Biochemist: The target is a flavodoxin domain-containing protein from Bacillota, possibly just one domain of it, and the binder is a nanobody.

Target sequence: MEKTVVIYKSKHGSTKKYAEWIGEELCCPVIAEADFSKKDFDNYENVIFGGCVQAGGIMGFDIIKKNMRRLQGKKLVVFAVGLNVMQKETRMQLREINFGKRKLAGITCYYCPGAYSPENIHGIDAGIMKMMVNMLKSKKPIETTDEDRVLLEHVQNGVDMTDRKYIEPIVAEFK

Starting nanobody: QVQLQESGGGLVQAGGSLRLSCAASGNAYYFRIMGWYRQAPGKEREFVAAIDINGETLYADSVKGRFTISRDNAKNTVYLQMNSLKPEDTAVYYCASIFFGYWGQGTQVTVSS

The two are predicted to dock like this:
């Protein structure tokens, strides 16, 4: 039994949910990125970091990137939470953006589908969602695909694609 | 499958202008809302501008009035005209297929004082 920690950065709650599920299964501390200092790495042999995807970046990942020397000899697993992360092309681009540098290329990353609630979206993100709704609603019914209908439903009413099953390969790394 | 290629970055003096281009290829379904993001060293990527297939636009407050996003649907190309550039505009600029998480490789813009 090696000392394990789950560190997370969450914007809308899905990443925290996955982090708490992992901590439950591994019986280990779950600590928000803002409450974790670089010195705390010295207390752990296994490090799990989870962040939500925003604009192609894994939020909070800098605590790992800036401390790779402290992580030498430790087991590191990352998980990324987002709405489209299960698409192969999306995962390839996330890998390039977040792990493309040589010192980061060996990091194991898992992908977890997230959730979206329109009532929790403000500012620029709300403007973008309004653009999508307006564009989808402007199509004639005969031109509207099943994909358009699903997308409109998700943007207007929200979607929760979180599922505890997505922690299984992450937990398996440490059992 | 989906590829986004930026061009037009470079070094420019404060007050100058640059025009960025983003050529998109692949399934047009993913190009209905396109945009530009930027990332300065040590910061998260931030939104710059978006444009839908009908030409409706949205801008970050920090660039409004100085930057203009446009698109040529026949060429599947999105443009960012950047005027009155400031040193704080220095960043790598990324083209994006908004909602679907597709990104270009980025183009460096450096604004010197």

Where is the site?

Structural biologist: It is mostly helical, with a hydrophobic stretch around target I128, M131, M132 and M135 and polar residues such as Q93, K139 and D148 nearby. Numbering is sequential along each chain, not an antibody scheme. All structures and outcomes are computed by comparing modelled interfaces, not measured.

Biochemist: The starting nanobody is the current lead. Does it tolerate Y to N at position 29, L to N at position 58 and Y to H at position 102?

Structural biologist: No, predicted affinity is lost. Position 29 leaves target E147. In CDR2, L58 covers target G127, I128 and M131, whereas N58 keeps only G127. In CDR3, H102 gives up the hydrogen bond to target Q87. These losses may add up.

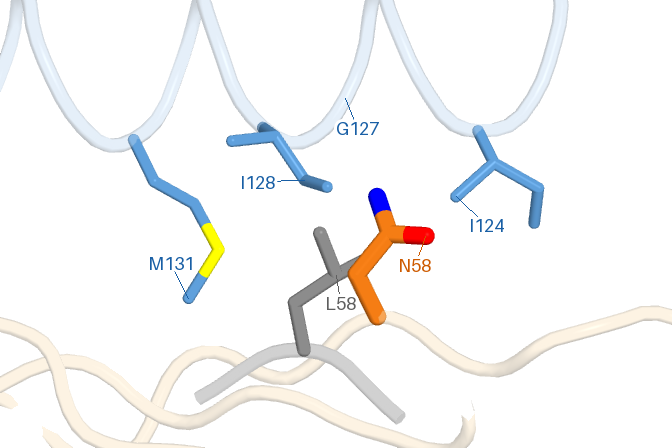
L to N at position 58 near target I128 and M131, with the old side chain gray, the new one orange and target residues blue. Throughout, dashed lines are the polar contacts of just the one model drawn; the discussion ignores those that don't recur across predictions.

Biochemist: Rank Y to D at position 29 plus I to Y at position 33 against the current lead.

Structural biologist: The lead is predicted to bind far more strongly, and the variant cannot be placed reliably. In CDR1, I33 rests against target M131 and M132, where tyrosine may be too bulky. Aspartate could also repel target E147.

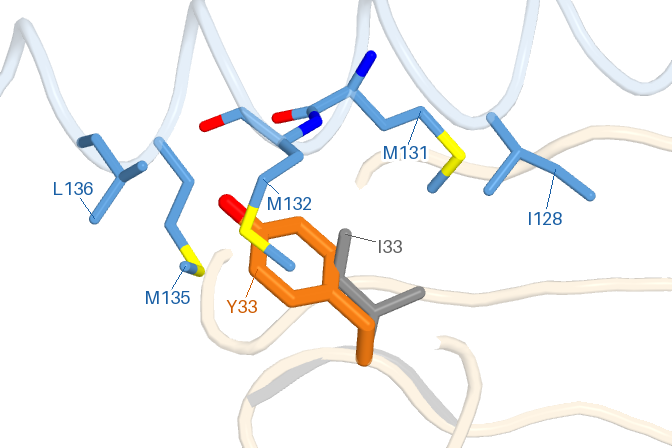
I to Y at position 33, overlaid on the earlier design's pose, near target M131 and M132.

Biochemist: Is the modelled hold tighter with I to R at position 33, F to Y at position 100 and G to L at position 101?

Structural biologist: Seemingly not; the predicted grip loosens greatly, leaving no trustworthy binding mode. Burying arginine's charge among the target's methionines could be costly, though the CDR3 mutations may contribute.

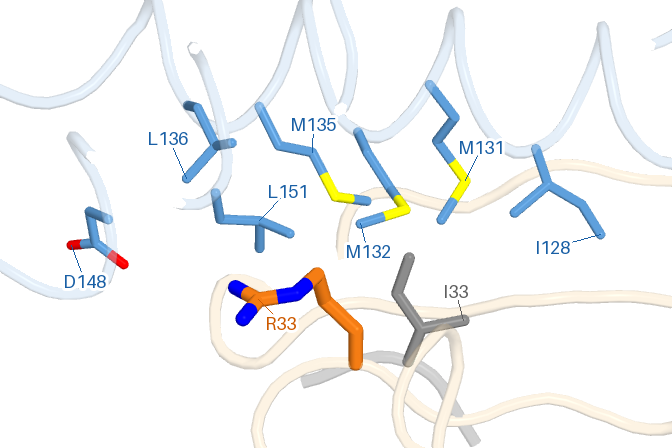
I to R at position 33 near target M131, M132 and M135.

Biochemist: Is predicted binding better with I to A at position 33, L to Y at position 58 and F to G at position 100?

Structural biologist: No, much worse in the prediction, and the placement is again uncertain. Alanine may leave a gap beside target M131 and M132, but the other mutations cloud the cause.

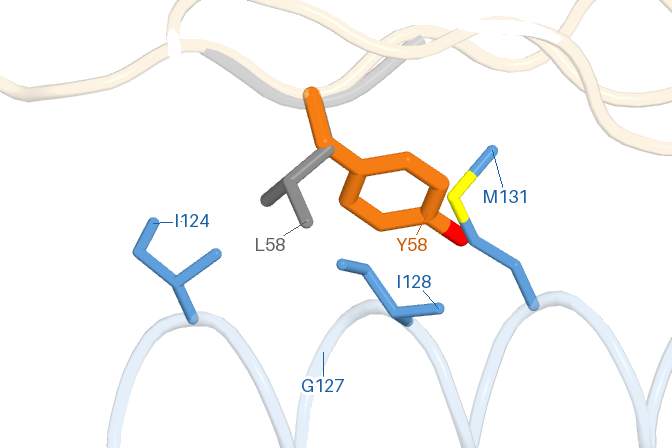
L to Y at position 58, overlaid on the earlier design's pose, near target G127 and I128.

Biochemist: Are Y to V at position 29, I to L at position 33 and F to Y at position 99 tolerated?

Structural biologist: Yes, with predicted affinity essentially unchanged. L33 keeps both target methionines, suggesting that a similarly sized aliphatic residue fits. In CDR3, Y99 retains target M132 but trades M129 and V155 for L151. V29 leaves target E147, while binder Y102 gains a hydrogen bond to target E89.

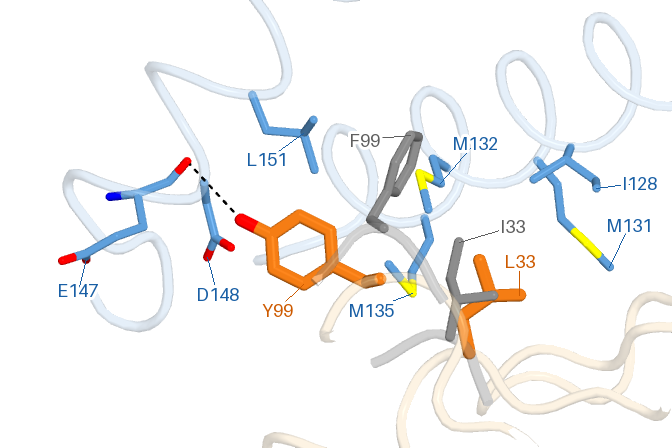
F to Y at position 99 and I to L at position 33 near target M131, M132 and L151.

Biochemist: Which is predicted to bind more strongly, the lead or a variant with I to N at position 51, N to Q at position 54 and F to V at position 99?

Structural biologist: Neither; they look equivalent in the prediction. V99 loses target M129 and V155 but keeps M132 and the backbone hydrogen bond to N84. The longer Q54 hydrogen-bonds to target S138, perhaps compensating. Position 51 stays peripheral.

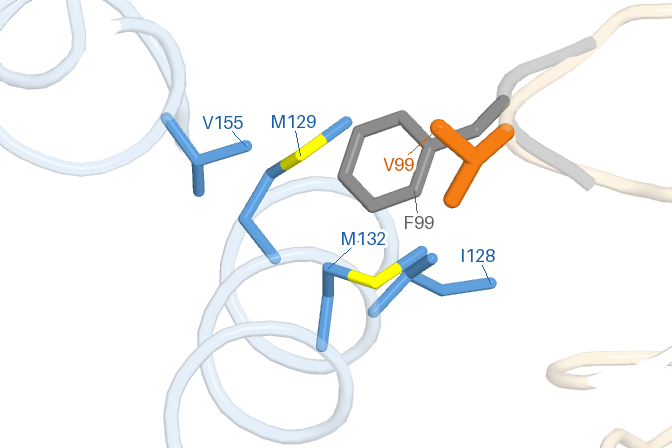
F to V at position 99 near target M129, M132 and V155.

Biochemist: Are R to N at position 32, F to T at position 100 and Y to H at position 102 expected to tighten the grip?

Structural biologist: Seemingly not; the modelled grip stays similar. In CDR1, R32 forms a salt bridge with target D148 but sits near the like-charged K139. N32 sheds both attraction and repulsion, which may cancel. H102 hydrogen-bonds to target E89 instead of Q87, and position 100 remains marginal.

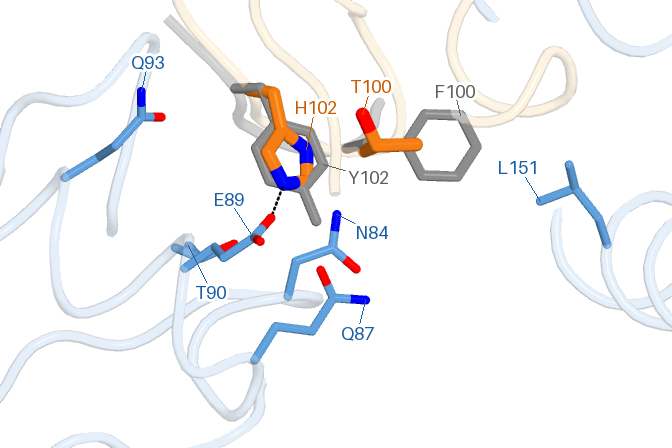
Y to H at position 102 and F to T at position 100 near target Q87, E89 and T90.

Biochemist: Is the nanobody predicted to bind better with R to Y at position 32 and L to K at position 58?

Structural biologist: Yes, predicted binding improves, and this becomes the current lead. Y32 keeps target M135, adds M132, L136 and L151, and hydrogen-bonds to both K139 and D148. A neutral ring whose hydroxyl can donate and accept plausibly suits this mixed patch. K58 exchanges target I128 and M131 for I124, so it may contribute too.

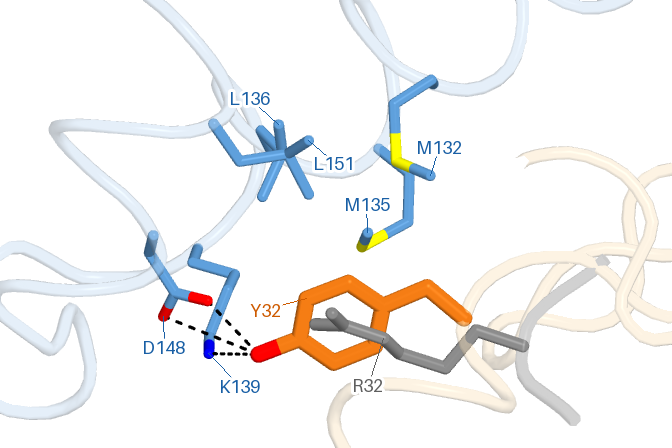
R to Y at position 32 near target M135, L136, K139 and D148.

Biochemist: Does this lead tolerate I to F at position 33 with E to T at position 56?

Structural biologist: No, predicted affinity drops sharply. F33 adds target I128 and T56 settles against target M131, but binder Y32 loses target M132 and binder I98 loses target I128. The larger ring may be displacing its neighbours.

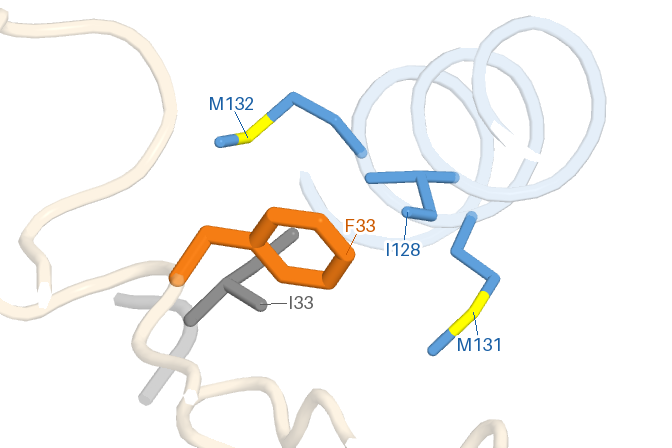
I to F at position 33 near target I128, M131 and M132.

Biochemist: How does Y to R at position 32 plus I to H at position 33 rank against the lead?

Structural biologist: The lead appears far stronger in the prediction, and the variant has no dependable placement. Arginine at 32 is compatible with the starting complex, so I suspect the polar histidine facing target M131 and M132, on top of losing the tyrosine.

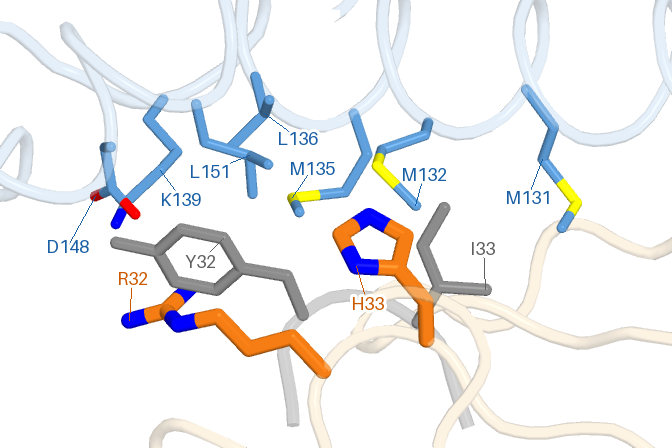
Y to R at position 32 and I to H at position 33 near target M131, M132 and D148.

Biochemist: Do E to L at position 56 and F to L at position 99 give a tighter modelled hold?

Structural biologist: Seemingly not; the predicted grip loosens. L56 only grazes target M131, as the glutamate does. L99 gains a backbone hydrogen bond to target N84 and keeps M132, but loses M129, L151 and V155, so reduced hydrophobic coverage may be responsible.

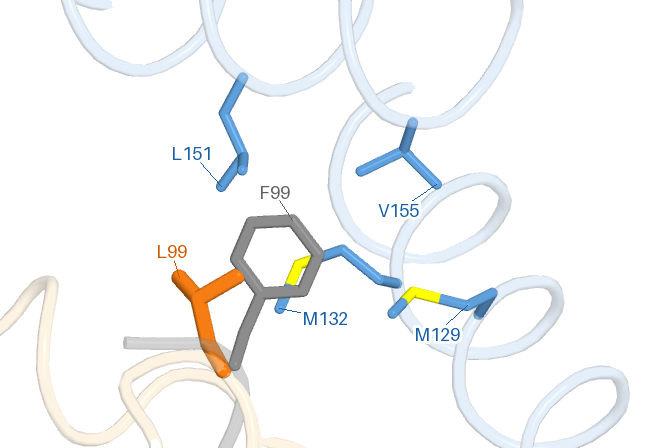
F to L at position 99 near target M129, M132, L151 and V155.

Biochemist: Is computed binding better with I to G at position 51, E to W at position 56 and G to P at position 101?

Structural biologist: No, it is predicted to be far worse, with no credible binding mode. All three positions hardly meet the target, so contacts don't explain this. Glycine could loosen CDR2, or proline distort CDR3.

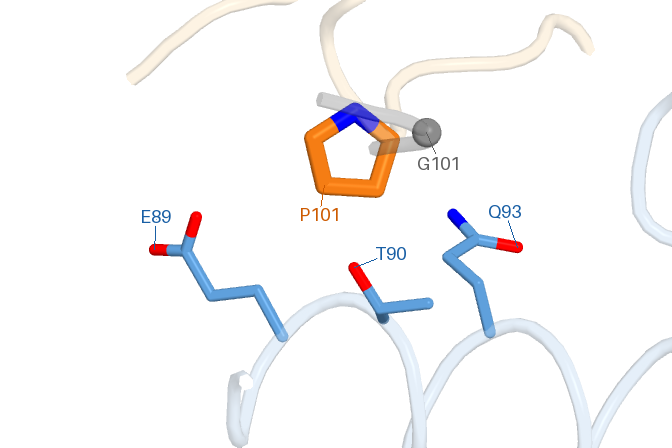
G to P at position 101 near target E89, T90 and Q93.

Biochemist: Is predicted affinity preserved with Y to L at position 32, D to L at position 52 and N to R at position 54?

Structural biologist: No, the predicted loss is large. L32 retains only target M135 and has no hydroxyl for K139 and D148. R54 keeps the hydrogen bond to target S138, but L52 moves from target M135 to M131 and M132, while binder I33 and A50 lose target M131. That suggests crowding.

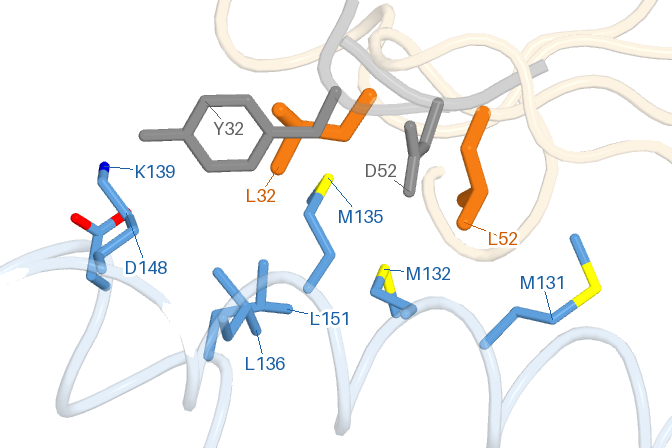
Y to L at position 32 and D to L at position 52 near target M131, M135 and K139.

Biochemist: Rank Y to P at position 32, I to M at position 33 and F to I at position 99 against the lead.

Structural biologist: The lead is expected to bind much more strongly. P32 touches only target M135, forfeiting both hydrogen bonds, which is my main suspicion. M33 keeps target M131 and M132, while I99 loses target M129 and V155.

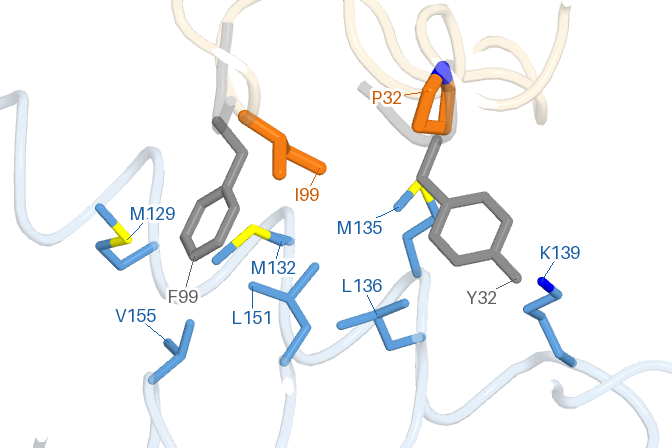
F to I at position 99 and Y to P at position 32 near target M132, M135 and L151.

Biochemist: Is the modelled grip tighter with D to A at position 52, I to V at position 53 and F to I at position 99?

Structural biologist: Seemingly yes; the prediction improves, making this the current lead. A52 and V53 stay against target M135, and removing a charge beside that methionine may help. I99 gives up target L151 and V155 but keeps M129 and M132 and gains a backbone hydrogen bond to N84. Binder N54 and E56 also settle against target M135 and M131, respectively.

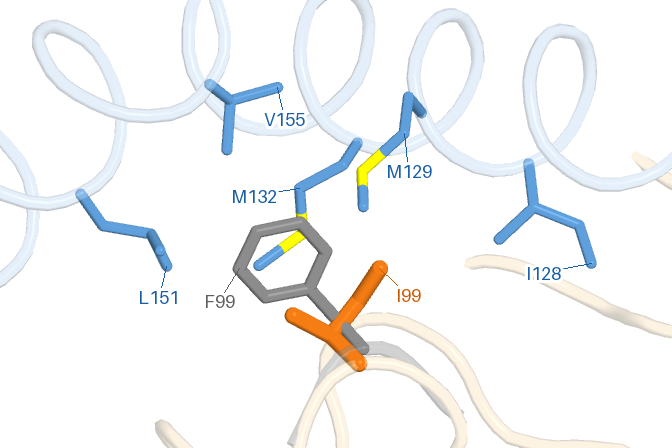
F to I at position 99 near target M129 and M132.

Biochemist: Are Y to P at position 32 and A to D at position 52 expected to improve binding?

Structural biologist: No, predicted binding is worse. P32 keeps target M132 and M135 but loses L136 and the hydrogen bonds to K139 and D148. With aspartate back, binder N54 and E56 also lose their methionine contacts. Either mutation could be responsible.

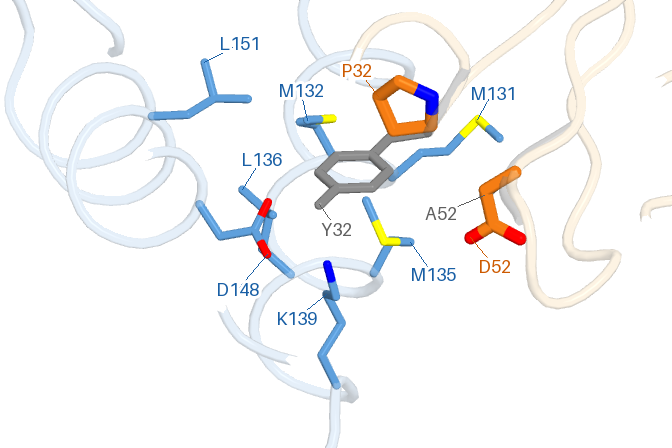
Y to P at position 32 and A to D at position 52 near target M135, K139 and D148.

Biochemist: Are V to P at position 53, N to R at position 54 and G to T at position 101 tolerated?

Structural biologist: No, predicted affinity falls. P53 keeps target M135, R54 swaps that residue for a hydrogen bond to the target S138 backbone, and T101 only skims the surface. The contacts offer little explanation; altered loop shape is possible.

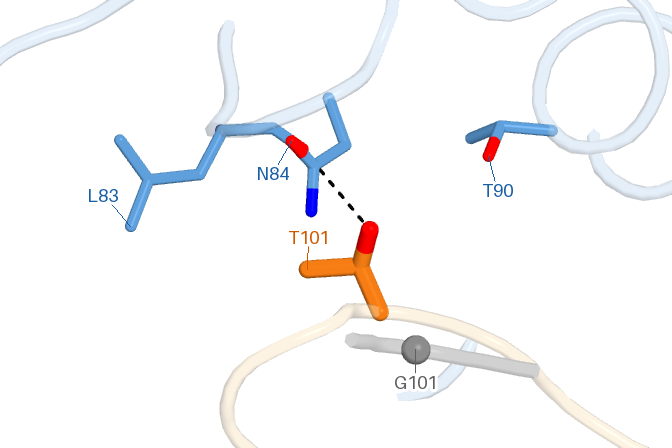
G to T at position 101 near target L83, N84 and T90.

Biochemist: Which is expected to bind more strongly, the lead or a variant with A to P at position 28, Y to S at position 29 and F to L at position 31?

Structural biologist: The variant appears stronger in the prediction and becomes the current lead. S29 hydrogen-bonds to target E147, which the tyrosine merely leans on, and binder Y32 regains target L151. Positions 28 and 31 make no lasting contact but might help shape CDR1.

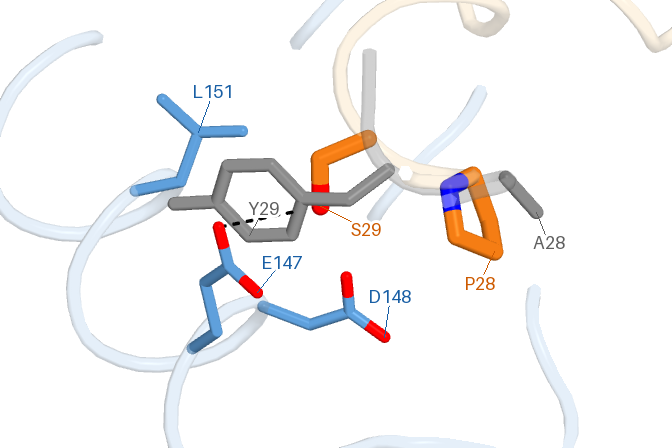
Y to S at position 29 and A to P at position 28 near target E147, D148 and L151.

Biochemist: Which design is best overall?

Structural biologist: That last variant, with a confidently modelled interface and far better predicted binding than the start. It carries P28, S29, L31, Y32, A52, V53, K58 and I99.

Final nanobody: QVQLQESGGGLVQAGGSLRLSCAASGNPSYLYIMGWYRQAPGKEREFVAAIAVNGETKYADSVKGRFTISRDNAKNTVYLQMNSLKPEDTAVYYCASIIFGYWGQGTQVTVSS

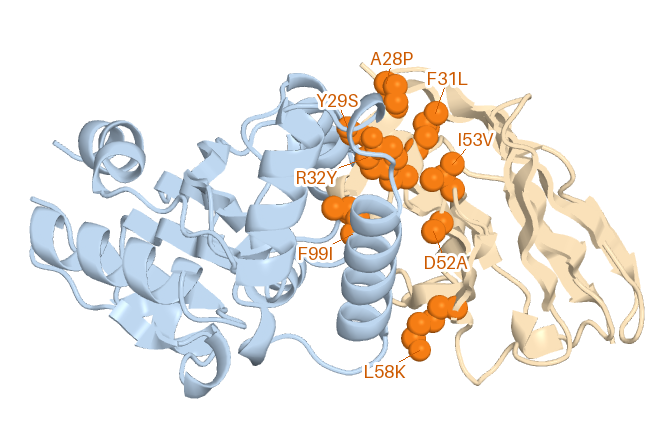
The final complex, with the target pale blue, the binder pale orange and side chains that differ from the start as orange spheres.

Biochemist: So what does this target want from a binder?

Structural biologist: The predictions favor well-fitted coverage of its methionines, bordered by hydrogen bonds, though grouped mutations leave individual credit uncertain. They favor tyrosine at binder position 32, bridging target K139 and D148, and isoleucine or perhaps leucine at 33, against target M131 and M132. Small nonpolar residues at 52 and 53 suit target M135, a hydrophobic residue at 99 covers target M129 and M132, and serine at 29 pairs with target E147. Binder F47, I98, Y102 and W103 supply further contacts with target I128 and Q93.

They disfavor variants with aromatic, charged or very small residues at 33, leucine or proline at 32, or replacements for glycine at 101.